# Antibody Fv mutants against a Pseudomonadota transcriptional regulator

The target is a transcriptional regulator from Pseudomonadota: MNSNIRGACLQPAGPHFQRPSGDEVREVLHLAGFTAGQASRAVGLGAQGDRTVRRWISEESAIPYACWALLCEFAGLGCIWKSD

The starting Fv, with VH and VL each numbered sequentially: VH: EVQLLESGGGLVQPGGSLRLSCAASGFTFSNFFMSWVRQAPGKGLEWVSSISKDGSYIYYADSVKGRFTISRDNSKNTLYLQMNSLRAEDTAVYYCARLLIRALVGKGEEDVWGQGTTVTVSS VL: QAVLTQPASLSASPGASASLTCTLRSGISVGRYNIYWYQQKPGSPPQYLLRYLSDSSKQQGSGVPSRFSGSKDASANAGILLISGLQSEDEADYYCMIQHGTDIVFGGGTKLTVL

In silico complex, binder last:
């Protein structure tokens, strides 16, 4: 049941960034303590935003980088958009 | 009032086993990540393990991986730590904690710590 | 190399200010992380004080006096806990903490003495 979020998902936008899998998105939500609805509100989605989040998890839609970066910050993984 | 109360500490020989419990009250236990943090005598804080709300995600410090098992029973509002193959360096006060790691969601959340239970591993 | 390094001890006079540092290991940028601060008095569990990411993203713990504040020194790669108007009850051990990956990491702690 344990999984690690790949370091490649925790990079600034650019050539070294890899998009998270749906499982990685789901793990970040658990780390942040979010339901899909809470995550939706936290990243500023409007009506039906909880469905949008569920579609990121199912991989029907790719999570936008900005939403992923905000979720990572809420999950305590740091500000991934900032270079090291 | 929000409370965490640890129990199950004691004196055990190296190689032995011990099971810690943490009783939670005053909050919806099943909504929170729970953690164990330990502190050896005269030393600093060391994170041991964390478990997600429903138990589907579990994390261990490298120092305890393979020897300790965290679990929870949400119907009993209880967190557990099964400690096997105990070593002298596991001697510490063990704290049950609800750590604030997340950014703000809804009302401001705060850490909650128990008073700790003492584990002594000694011949 | 420790992920977080804190000086072992610090002394300051009543009414003065103390600046407690929490230095992140080379390769881990302080700007990326919420820095959590804890106070621990003898015989007691740690008490959460505050967290600091930036001036626009920070949180004071409930009941924690405003004379406790967080900041960062980017050139030193360090989080800072500032305690102004030191009182005798501020004598305690202070720990910083971050989440690094999926691990929770504490600094070694600083013993603050108020003389």

All structures and outcomes here come from computed predictions of the interface, not from measurements.

## VH CDR-H1 and CDR-H3

VH F33H+I101L ranks far higher than the start and becomes the incumbent. VH Phe33 lies against target His30 and Leu31, whereas histidine keeps the Leu31 contact and hydrogen-bonds to that residue's backbone. CDR-H2 gains contacts with target His30, although bonds to the target backbone at Gly33 and Ala75 disappear. VH Ile101 grazes target Gly76, and leucine makes no steady contact. The gain cannot be assigned to either mutation alone.

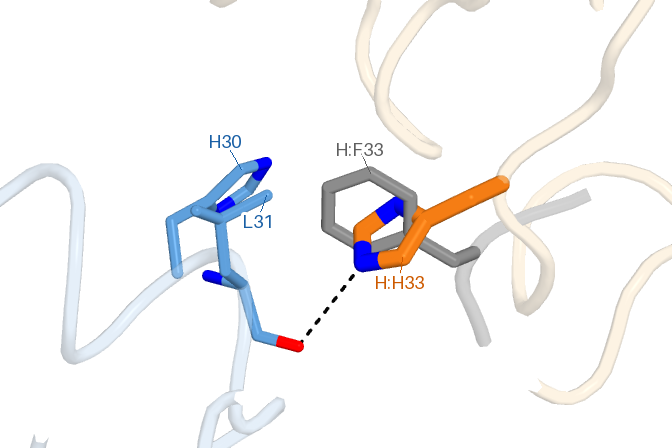
VH F33H beside target His30 and Leu31, with the old side chain gray, the new one orange and target residues blue. Here and below, any dashes link polar atoms that lie close in one sampled model; only those that persist from model to model count as bonds in the text.

## VL CDR-L1 and CDR-L3

VL Y33F comes out behind the incumbent. Tyrosine hydrogen-bonds to target Asp84, while phenylalanine, lacking the hydroxyl, has no lasting contact. Neighboring VL Arg32 also loses its contact with target Ile80 and its bond to the Lys82 backbone, so the hydroxyl may help seat the loop.

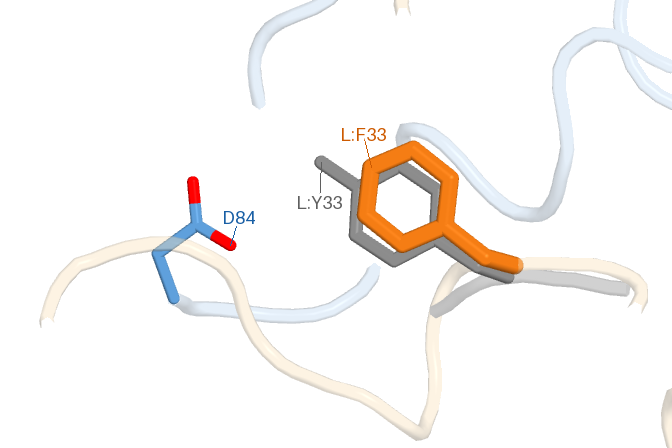
VL Y33F with target Asp84.

VL T102Y is expected to be a much weaker binder. Threonine only brushes target Asn4, Ile5 and Leu77, and with tyrosine the complex cannot be modelled reliably. There may be too little room for a ring beside the target's N-terminal segment.

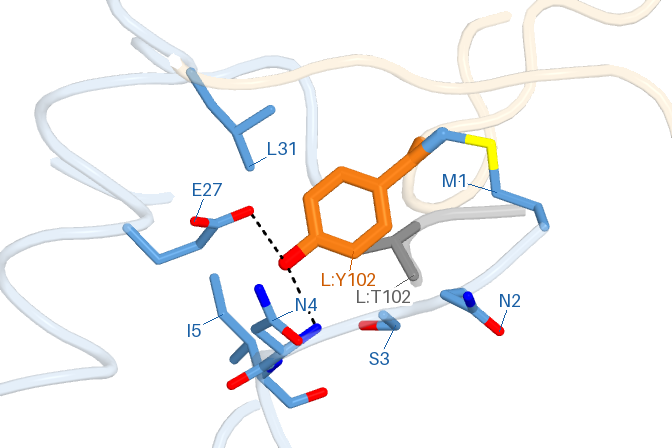
VL T102Y with target Met1 through Ile5, Glu27 and Leu31.

VL R32F ranks far lower. Arginine forms a salt bridge with target Asp84, hydrogen-bonds to the backbones of Leu10 and Lys82, and pairs main chain to main chain with Cys79. Phenylalanine offers bulk without charge or side-chain donors, which plausibly explains why the mutant has no dependable placement.

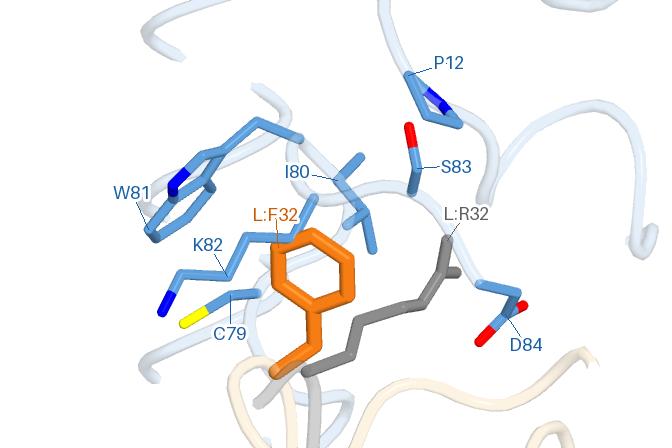
VL R32F overlaid on the incumbent's pose, with target Pro12 and Cys79 through Asp84.

VL R32Q also falls far behind in the prediction. Glutamine can donate hydrogen bonds, yet the binding mode is again uncertain. Polarity alone seems insufficient here, as a shorter, neutral side chain cannot reproduce the salt bridge to target Asp84.

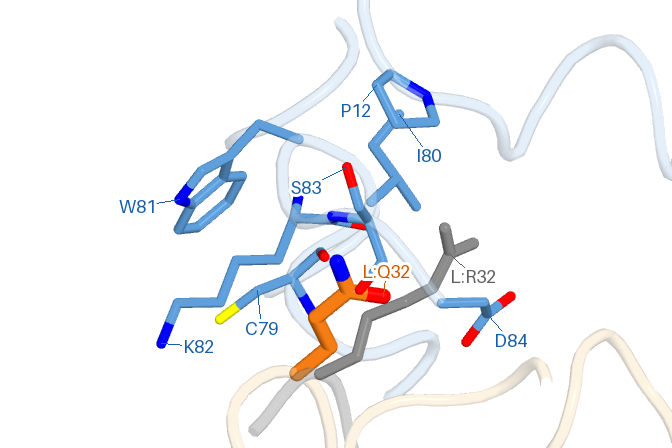
VL R32Q overlaid on the incumbent's pose, with target Pro12 and Cys79 through Asp84.

With VL Q99Y, a much weaker binder is expected. Glutamine sits lightly against target Ala75, Gly76 and Leu77. Tyrosine meets target Asn2 instead, the Fv shifts, and VH loses hydrogen bonds to target His30 and Leu31. The larger residue appears to make its contact at the expense of the VH side of the interface.

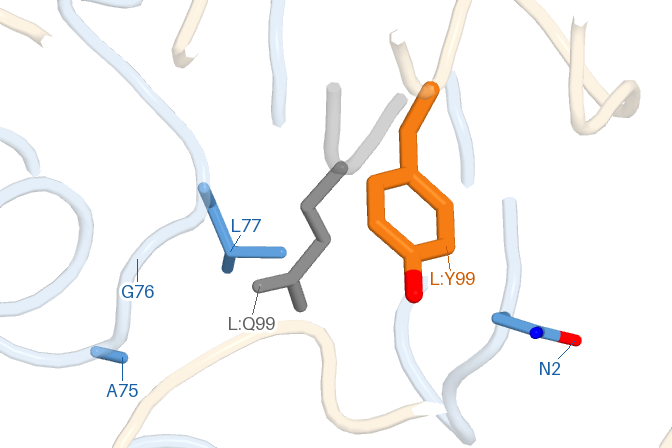
VL Q99Y with target Asn2, Ala75, Gly76 and Leu77.

VL S29F ranks lower than the incumbent. Serine rests against target Asp84 and bonds to it through its own backbone. Phenylalanine spreads across target Lys82, Ser83 and Asp84, but that bond is lost, as are the VL Gly31 bond to target Lys82 and the VL Arg32 salt bridge. Broader contact apparently does not repay the damage to this polar network.

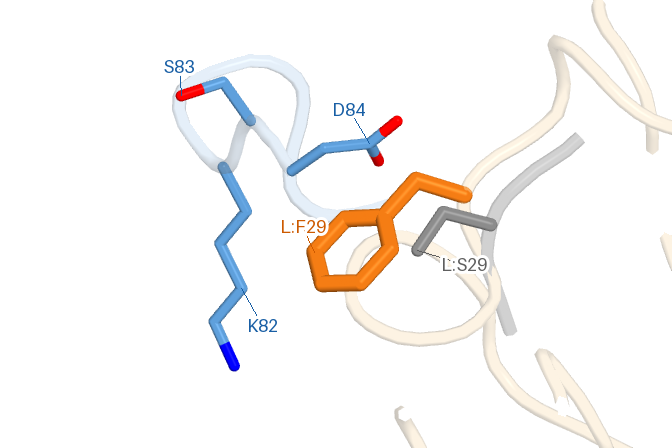
VL S29F with target Lys82, Ser83 and Asp84.

## Contacts with the target's helices

VH Y57R + VL L53M comes out far behind. In the incumbent, VH Tyr57 lies against target Glu27 and His30, and VL Leu53 against target Glu73 and Cys79. The mutant yields no trustworthy complex, so it is unclear whether the loss of the ring, the more flexible methionine or both are responsible.

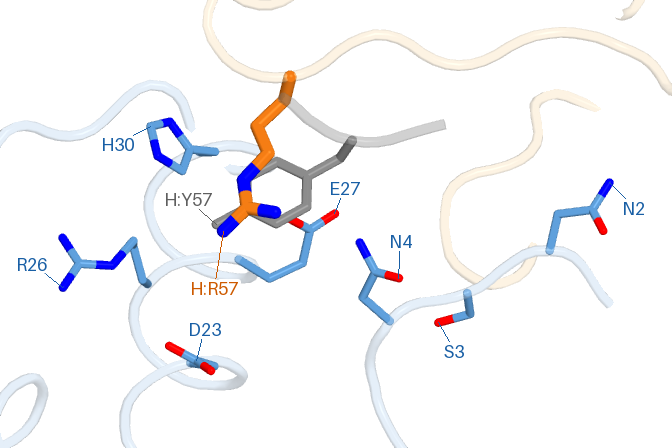
VH Y57R with nearby target residues, including Asp23, Arg26, Glu27 and His30.

VH R102G is expected to be a weaker binder. In this incumbent, arginine forms a salt bridge with target Glu73 and leans on Phe74 and Gly76. Glycine only skims those residues, and the VH Ser52 bond to target His30 goes too. Removing the side chain probably costs contact and may loosen the loop.

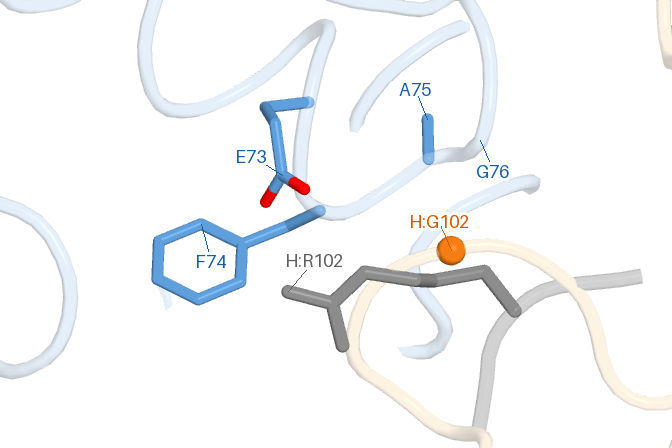
VH R102G with target Glu73 through Gly76.

VH Y57F comes out ahead and is carried forward. The ring keeps its contacts with target Glu27 and His30 and adds Arg26, while VL Arg32 lies less closely against target Cys79. The tyrosine makes no hydrogen bond to the target in the preceding incumbent, so a plain ring may fit this helix better than one with an unpaired hydroxyl.

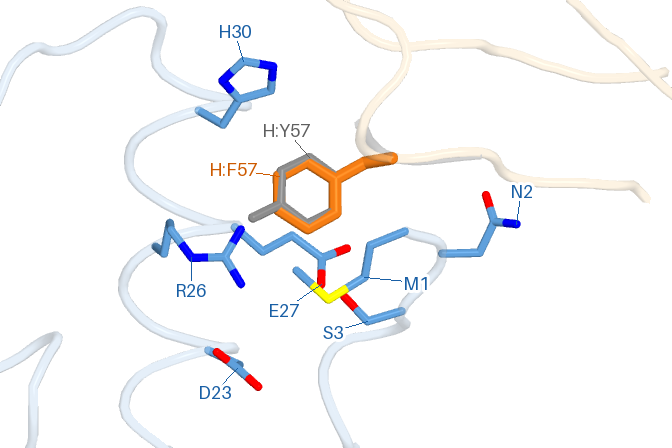
VH Y57F with nearby target residues, including Arg26, Glu27 and His30.

## VL around target Leu10

VL R32G ranks far below the new incumbent. Glycine removes the side chain that reaches target Leu10, Lys82 and Asp84, and no reliable arrangement emerges. It could in principle keep the main-chain bond to target Cys79, so that bond alone is probably not enough.

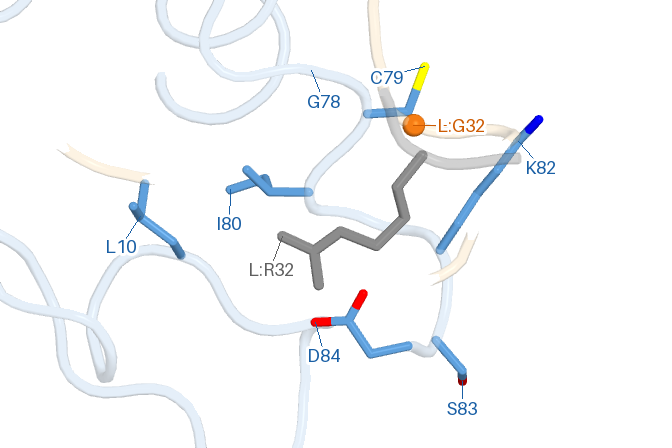
VL R32G overlaid on the incumbent's pose, with target residues including Leu10, Cys79, Lys82 and Asp84.

VL G101Y is expected to be a stronger binder and becomes the incumbent. Glycine scarcely reaches target Leu10 and Leu77. Tyrosine settles against target Gly7 and Leu10 and hydrogen-bonds to Gln11. It seems to fill open space, offering a ring to nonpolar surface and a hydroxyl to a polar partner.

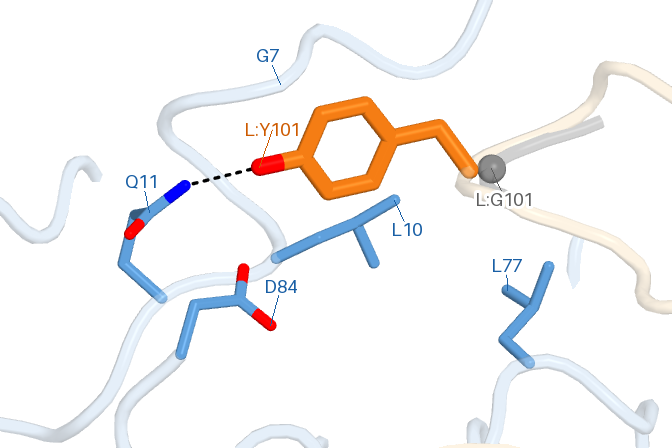
VL G101Y with target Gly7, Leu10, Gln11, Leu77 and Asp84.

## The CDR-H3 loop

VH A103M falls far behind in the prediction. Alanine fits against target Phe74, and their backbones share a hydrogen bond. Methionine gives up both interactions and contacts target Leu31, which VH His33 no longer rests against. VL Arg32 regains contact with target Ile80, but a small residue at VH 103 seems to matter more, perhaps by letting the backbones approach.

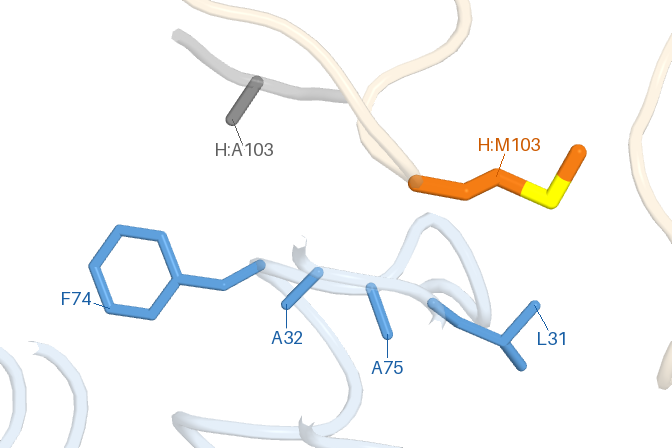
VH A103M, with the incumbent overlaid on the mutant's pose, beside target Leu31, Ala32, Phe74 and Ala75.

VH R102L ranks much lower. Arginine now lies against target Ala32, without the Glu73 salt bridge, and leucine leaves the docking unresolved. Since glycine also ranks lower, a long, charged side chain may suit this position, though the contacts do not explain the size of the drop.

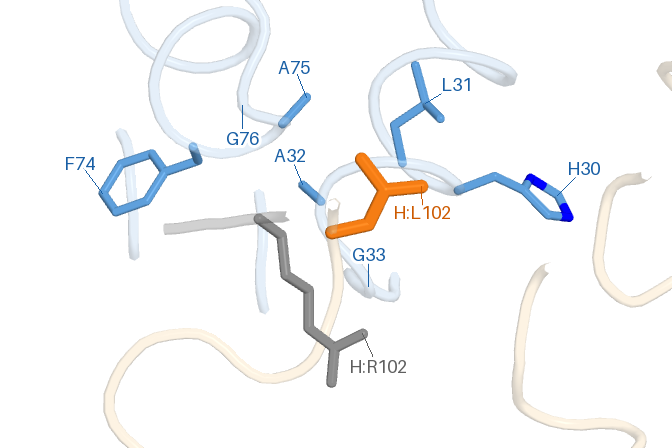
VH R102L overlaid on the incumbent's pose, with target His30 through Gly33 and Phe74 through Gly76.

For VH L101V, the prediction is a much weaker binder. Leucine only grazes target Ala75 and Gly76, yet with valine the Fv cannot be placed with confidence. Direct contacts do not account for this. The shorter, β-branched side chain might alter the shape of CDR-H3.

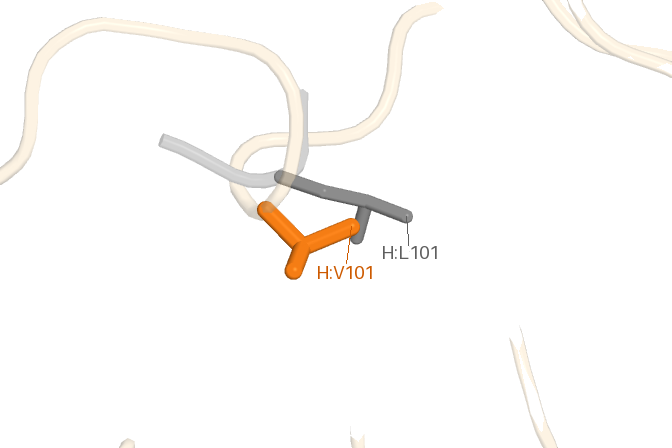
VH L101V, with no target residue close enough to be drawn.

## Ring side chains in CDR-H1 and CDR-L3

VH H33N comes out behind. In this incumbent, histidine lies against target His30 and Leu31 and bonds to the His30 backbone, whereas asparagine hardly reaches either. Bonds from VH Tyr60 to target Asn2 and from VL Thr102 to target Ser3 also vanish. The position seems to benefit from a ring as well as a polar group.

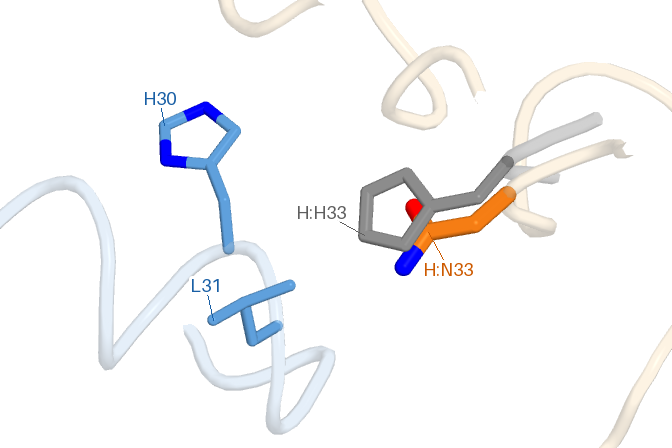
VH H33N with target His30 and Leu31.

VL Y101R ranks far lower. Arginine keeps the contact with target Leu10 but loses Gly7 and the bond to Gln11, and a closer fit of VL Arg32 against target Cys79 does not compensate. Together with the glycine comparison, this suggests that tyrosine's shape and hydrogen bonding matter beyond sheer length.

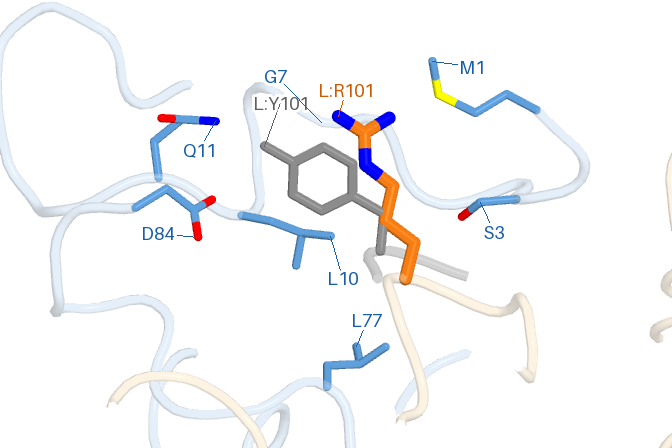
VL Y101R with nearby target residues, including Gly7, Leu10 and Gln11.

## The whole interface

The best design overall carries VH F33H+Y57F+I101L and VL G101Y. It ranks far higher than the start, and its interface is predicted with confidence.

Its sequence: VH: EVQLLESGGGLVQPGGSLRLSCAASGFTFSNFHMSWVRQAPGKGLEWVSSISKDGSFIYYADSVKGRFTISRDNSKNTLYLQMNSLRAEDTAVYYCARLLLRALVGKGEEDVWGQGTTVTVSS VL: QAVLTQPASLSASPGASASLTCTLRSGISVGRYNIYWYQQKPGSPPQYLLRYLSDSSKQQGSGVPSRFSGSKDASANAGILLISGLQSEDEADYYCMIQHYTDIVFGGGTKLTVL

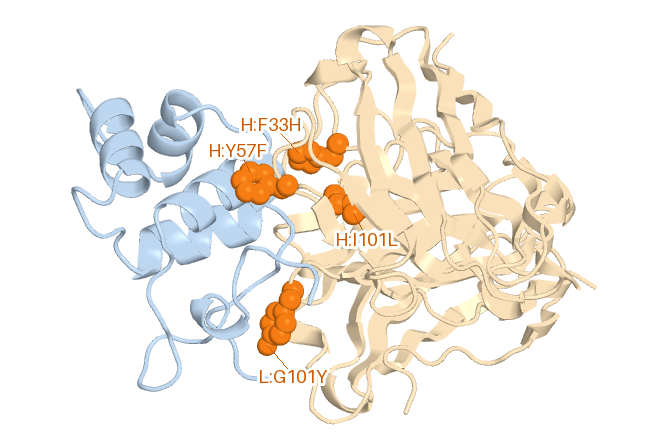
The final complex, with the target pale blue, the Fv pale orange and side chains that differ from the start as orange spheres.

At the target's C-terminal loop, the predictions favor a polar network around Asp84, with charge from VL Arg32, a hydroxyl from VL Tyr33 and a backbone bond from VL Ser29. Near the target's N-terminus, they favor VL Tyr101 against target Gly7, Leu10 and Gln11, beside a compact VL Thr102.

Along the target helix from Arg26 to Leu31, rings are preferred: a nonpolar one at VH Phe57 and a hydrogen-bonding one at VH His33. In CDR-H3, the preference is for VH Leu101, a long, charged VH Arg102 and a small VH Ala103 whose backbone can meet that of target Phe74.

The predictions argue against aromatic bulk at VL 29, 99 and 102, a long side chain at VH 103, valine at VH 101, and replacing VL Arg32 or VH Arg102. They favor added size where it makes new contacts while leaving existing hydrogen bonds intact.